Editing a nanobody against an anti-sigma factor antagonist

An arginine projects from a helix of the target, an anti-sigma factor antagonist from Streptosporangiaceae, and the starting nanobody meets it with both aromatic rings and a negative charge. All structures and binding effects described here are computed, not measured.

Target sequence: MSRELSIDVDHHERPGCTVVTVGGDIDRNSSPLLRDTIQELVSVHRTRLVVDVGGITFCDSTGLRALLSGARTTSEAGGWLRLAGVRGHLERLLRMTDLYDRFPMDADVTDSLDHPSEADLRPPERPE

Starting nanobody: EVQLLESGGGLVQPGGSLRLSCAASGFTDDIYLSSWVRQAPGKGPEWVSAIFDDGGFTDYADSVKGRFTISRDNSKNTLYLQMNSLRAEDTAVYYCAKTVFDGAGISSYRGQGTLVTVSS

Residues are numbered sequentially along each chain, not by an antibody convention. The arginine is target R65, and it faces binder F52, D54 and F57 in CDR2, the second binding loop. CDR3 lies against target L93, M96 and T97, while the framework meets target D98, L99 and R102. Each design is made from and compared with the reference, the best design so far. Edits are always to the binder.

1. What does S107I do, placing a branched hydrocarbon where a CDR3 serine only grazes target M96? Prediction: The design ranks about level with the reference, and serine stays. I107 finds no lasting contact, so the added hydrophobic surface probably has nothing to settle against.

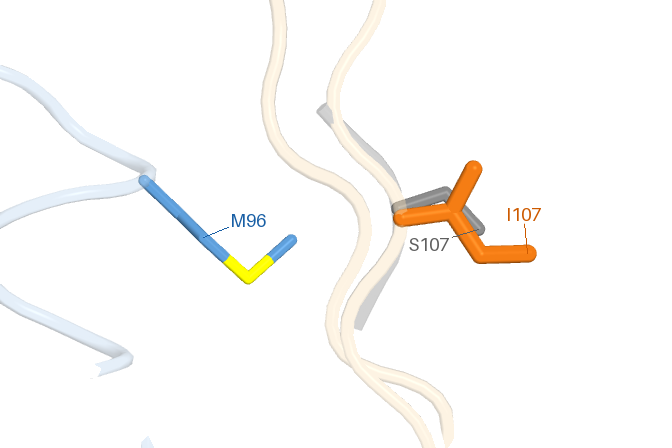
S107I is shown beside target M96, with the old side chain gray, the new one orange and the target blue. Here and below, any dashes link polar atoms that lie close in one sampled model; only those that persist from model to model count as bonds in the text.

2. Binder I106 rests against target L93 and M96, so how does moving its branch point with I106L play out? Prediction: The ranking is essentially unchanged, and isoleucine is retained. Leucine covers the same residues, and binder Y32 now touches target S61. This hydrophobic patch seems to accept either shape.

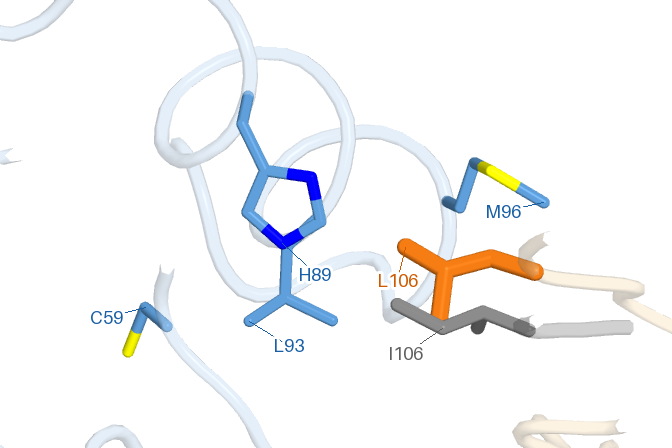
I106L is shown with target H89, L93 and M96.

3. The ring of F101 in CDR3 lies against target D60, S61 and L93. What follows from F101I? Prediction: Binding is predicted to weaken, so phenylalanine stays. Isoleucine keeps the same partners, and binder I106 even gains target H89 and R92. The contacts alone do not explain the loss, though a broad, flat ring may fill this space better than a short, branched chain.

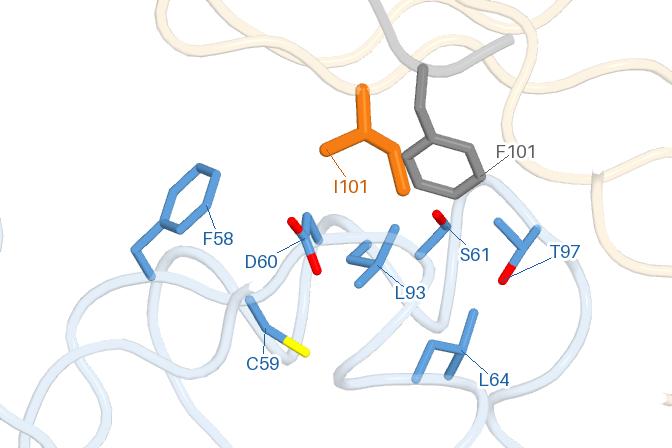
F101I is shown among target residues including D60, S61 and L93.

4. What happens when G56E and T99M come together, given that G56 in CDR2 brushes target R65 and T99 in CDR3 sits against target T97? Prediction: The pair ranks worse and is dropped. Glutamate forms no salt bridge and still only brushes the arginine, while methionine keeps the contact with target T97. Lost glycine flexibility or crowding by the longer methionine could be responsible, but this design cannot separate them.

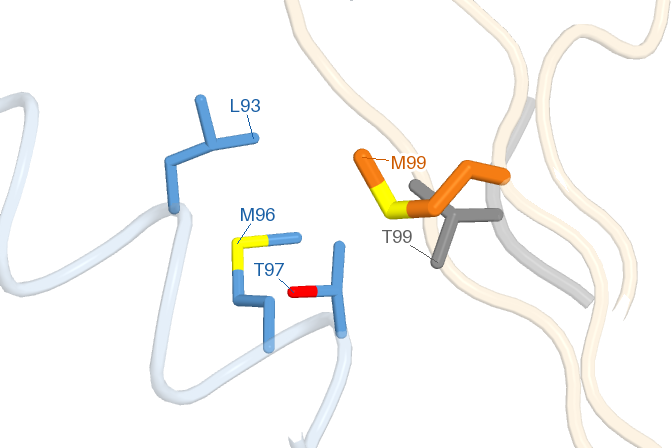
T99M is shown with target L93, M96 and T97.

5. D59 in CDR2 forms a salt bridge with target R102. Does lengthening it by one carbon, D59E, matter? Prediction: Expected binding holds steady, and the reference keeps aspartate. Glutamate bridges to both target R72 and R102 and also lies against R72. An extra ion pair may bring little because charged groups must give up some water to form it.

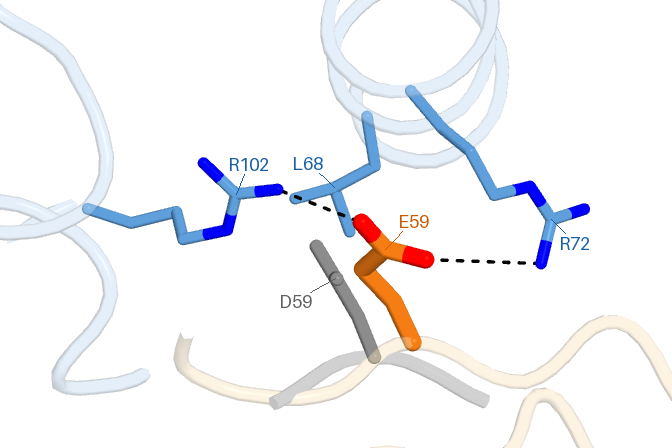
D59E is shown with target L68, R72 and R102.

6. How do I31W and D54Q fare, when I31 in CDR1 skims target R28 and S61 and binder D54 makes a salt bridge with target R65? Prediction: This design is predicted to bind more weakly, and neither edit is kept. Tryptophan leans on target R28 and T62, glutamine has no stable partner, and binder D53 takes over the bridge to the arginine. The substitute bridge may be poorer, or the bulky tryptophan may fit awkwardly.

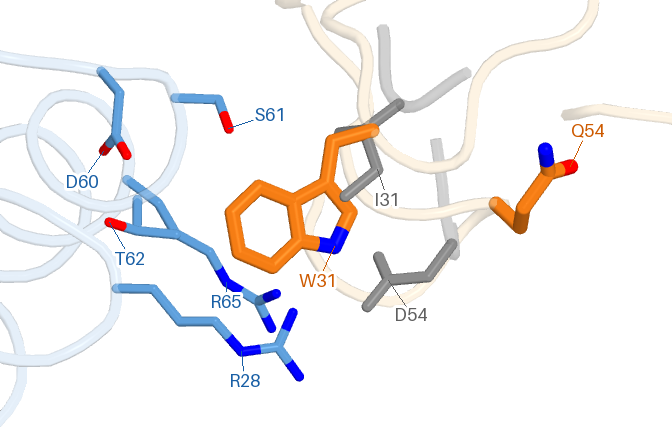
I31W and D54Q are shown with target R28, S61, T62 and R65.

7. Binder F57 spreads over target R65, L68, S69 and R72, and binder I106 covers target L93 and M96. What if both turn polar, through F57N and I106E? Prediction: The design ranks about the same, leaving the reference in place. Asparagine touches only target R65 but hydrogen bonds to it, glutamate retains the isoleucine's partners, and binder D59 settles against target R102. The hydrogen bond may offset the lost ring, while glutamate's carbon stem may stand in for isoleucine.

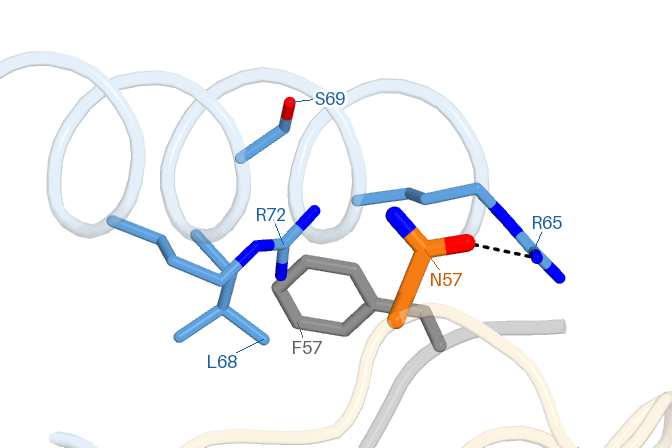
F57N is shown with target R65, L68, S69 and R72.

8. What comes of F52L with D54T, replacing the ring that sits on target S61, L64, R65 and L68 along with the acid paired with R65? Prediction: The design ranks far worse and is set aside. No reliable binding arrangement emerges, so there are no new contacts to read. Removing both ring and charge plausibly undermines the hold of CDR2 on this helix, though each edit's share is unknown.

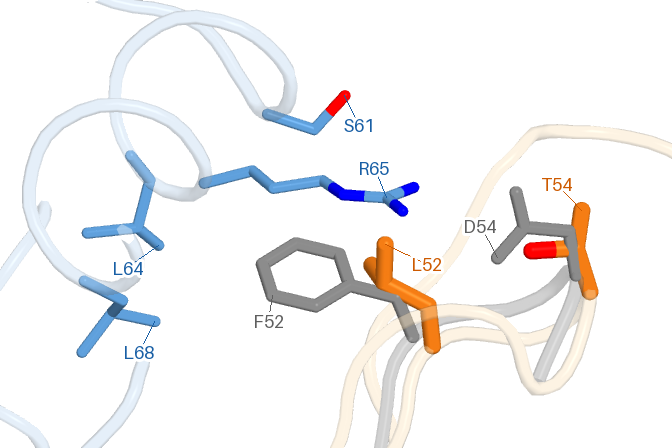
F52L and D54T are laid onto the earlier design's pose, beside target S61, L64, R65 and L68.

9. D30 in CDR1 has no consistent contact with the target. What is the effect of removing its side chain with D30G? Prediction: The edit is predicted to boost binding, and this design becomes the reference. Glycine makes no consistent contact either, so the interface offers no direct explanation. Greater backbone freedom or one less negative charge might help the loop indirectly.

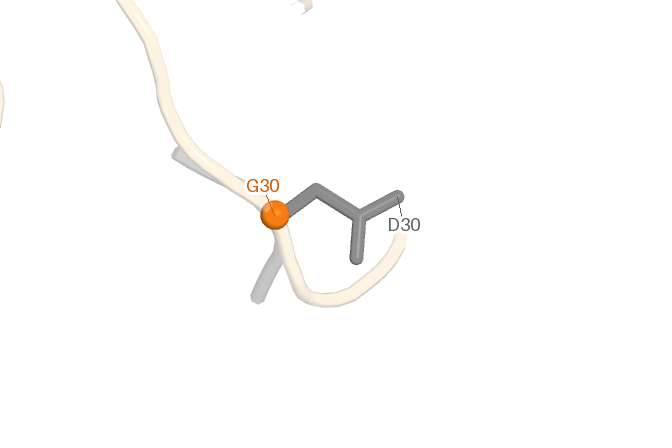
D30G is shown with the old binder laid onto the new pose and no target residue near enough to draw.

10. Binder G56 lightly touches target R65, so what does an acid there, G56D, do on its own? Prediction: The ranking hardly moves, and glycine remains. Like glutamate in design 4, aspartate only brushes the arginine. Nearby opposite charges apparently need the right geometry as well before they pair.

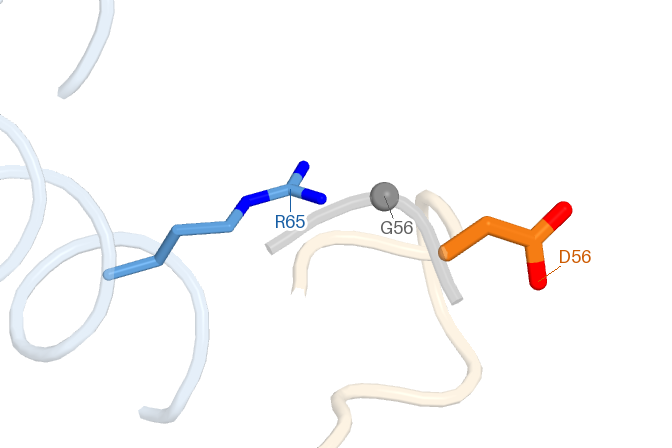
G56D is shown beside target R65.

11. In the reference, binder I31 grazes target S61 and binder T99 rests on target T97. How does I31P combined with T99V compare? Prediction: It ranks better, and both edits pass into the reference. Proline and valine keep those same contacts, while binder S108 loses its hydrogen bond to the backbone of target M96. Proline may steady CDR1, and valine, close to threonine in size but nonpolar, may suit its surroundings better. Neither edit can be credited alone.

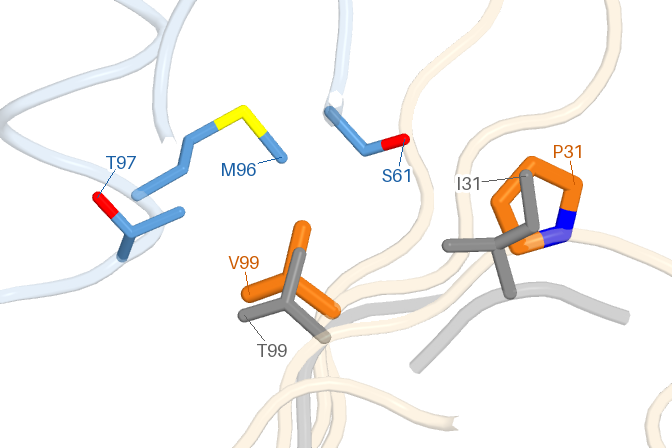
T99V and I31P are shown with target S61, M96 and T97.

12. A104 in CDR3 just reaches target F58. What happens with the long, positively charged side chain of A104R? Prediction: The design is predicted to bind more tightly and is the new reference. Arginine forms a salt bridge with target D25 and lies against target F58. Its charged tip and long stem probably both contribute, extending the interface onto these loop residues.

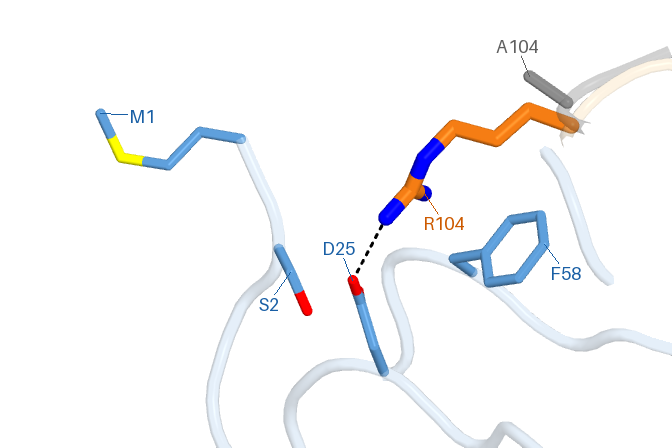
A104R is shown with target M1, S2, D25 and F58.

13. What does D29F change, putting a ring in place of a CDR1 acid that has no regular target partner? Prediction: Expected binding stays much the same, and the edit is not adopted. Phenylalanine finds no partner either, probably because it sits too far away. Removing an acid from this loop does not seem sufficient in itself.

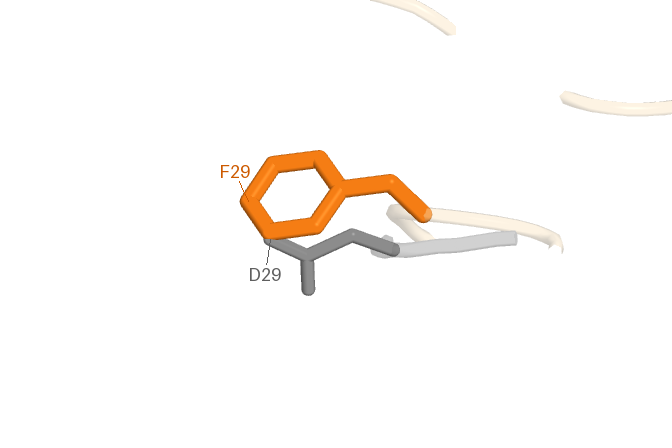
D29F is shown with no target residue close enough to draw.

14. Binder R104 engages target D25 and F58, while binder S108 now only skims target M96. Where do R104A and S108G leave the design? Prediction: Together they are predicted to diminish binding, so arginine and serine stay. Alanine has no lasting contact, and glycine still skims the methionine. In light of design 12, losing the arginine is the likely cause, although glycine may contribute.

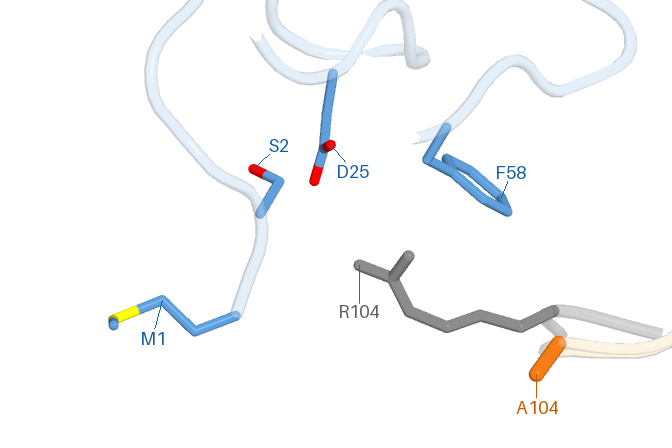
R104A is shown with target M1, S2, D25 and F58.

15. What about F52Q with V99I, where binder F52 covers target S61, L64, R65 and L68 and binder V99 meets target T97? Prediction: Far weaker binding is predicted, and the reference stands. Glutamine only grazes target S61, T62 and R65, while isoleucine stays on T97. Binder F57 loses target R72 and binder R110 loses its bridge to target D98, although binder I106 gains target H89 and binder S108 moves against target M96. Together with design 8, this suggests the ring is an anchor, but both designs carry a second edit.

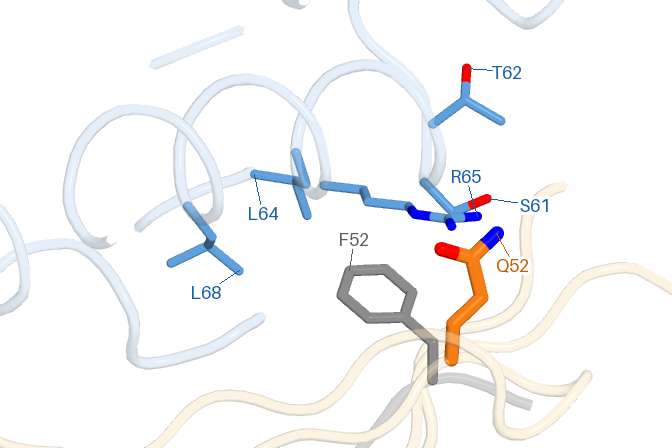
F52Q is shown with target S61, T62, L64, R65 and L68.

16. F101Y adds a hydroxyl to the ring that lies against target D60, S61 and L93. How does the design respond? Prediction: It ranks far worse, and phenylalanine is kept. Tyrosine contacts target F58 and D60, leaving S61 and L93. Binder R104 loses target D25 and F58, and a backbone hydrogen bond from binder G56 to target R65 disappears. Binder I106 gains target H89, and binder S108 regains its packing and hydrogen bond with target M96. The hydroxyl probably cannot be accommodated in the original spot, displacing the ring and disturbing CDR3.

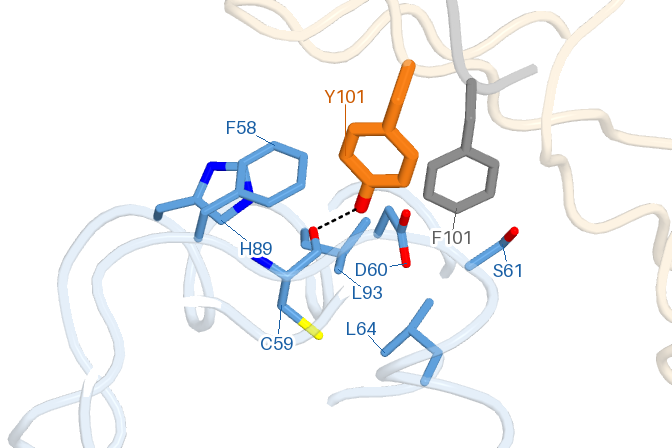
F101Y is shown among target residues including F58, D60, S61 and L93.

The best overall is design 12, which carries D30G, I31P, T99V and A104R. It ranks far better than the starting nanobody, and its interface is predicted with confidence.

Final nanobody: EVQLLESGGGLVQPGGSLRLSCAASGFTDGPYLSSWVRQAPGKGPEWVSAIFDDGGFTDYADSVKGRFTISRDNSKNTLYLQMNSLRAEDTAVYYCAKVVFDGRGISSYRGQGTLVTVSS

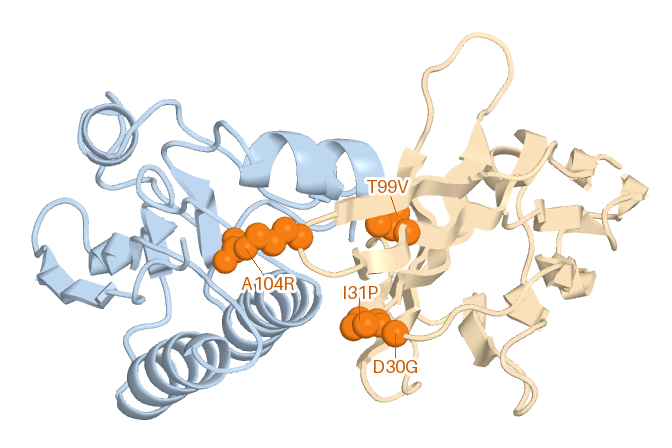
The whole final complex is shown with the target pale blue, the binder pale orange and the side chains that differ from the start as orange spheres.

For this target, the predictions favor phenylalanine at binder position 101, against target D60, S61 and L93, and probably at position 52, against the helix bearing target R65. They also favor arginine at binder position 104, reaching target D25 and F58. Complementary charges complete the modelled interface: binder D54 with target R65, binder D59 with target R102, and binder R110 with target D98. Glycine at binder position 30 is preferred, as is the combination of proline at 31 and a compact valine at 99.

Binder positions 57 and 106 appear more forgiving, and either acid serves at 59. Hydrophobic side chains at 29 or 107, or an acid at 56, bring no predicted gain. The changes to avoid are swapping F101 for isoleucine or tyrosine, trimming R104 and, on the evidence of paired edits only, giving up the ring of F52 or the charge of D54.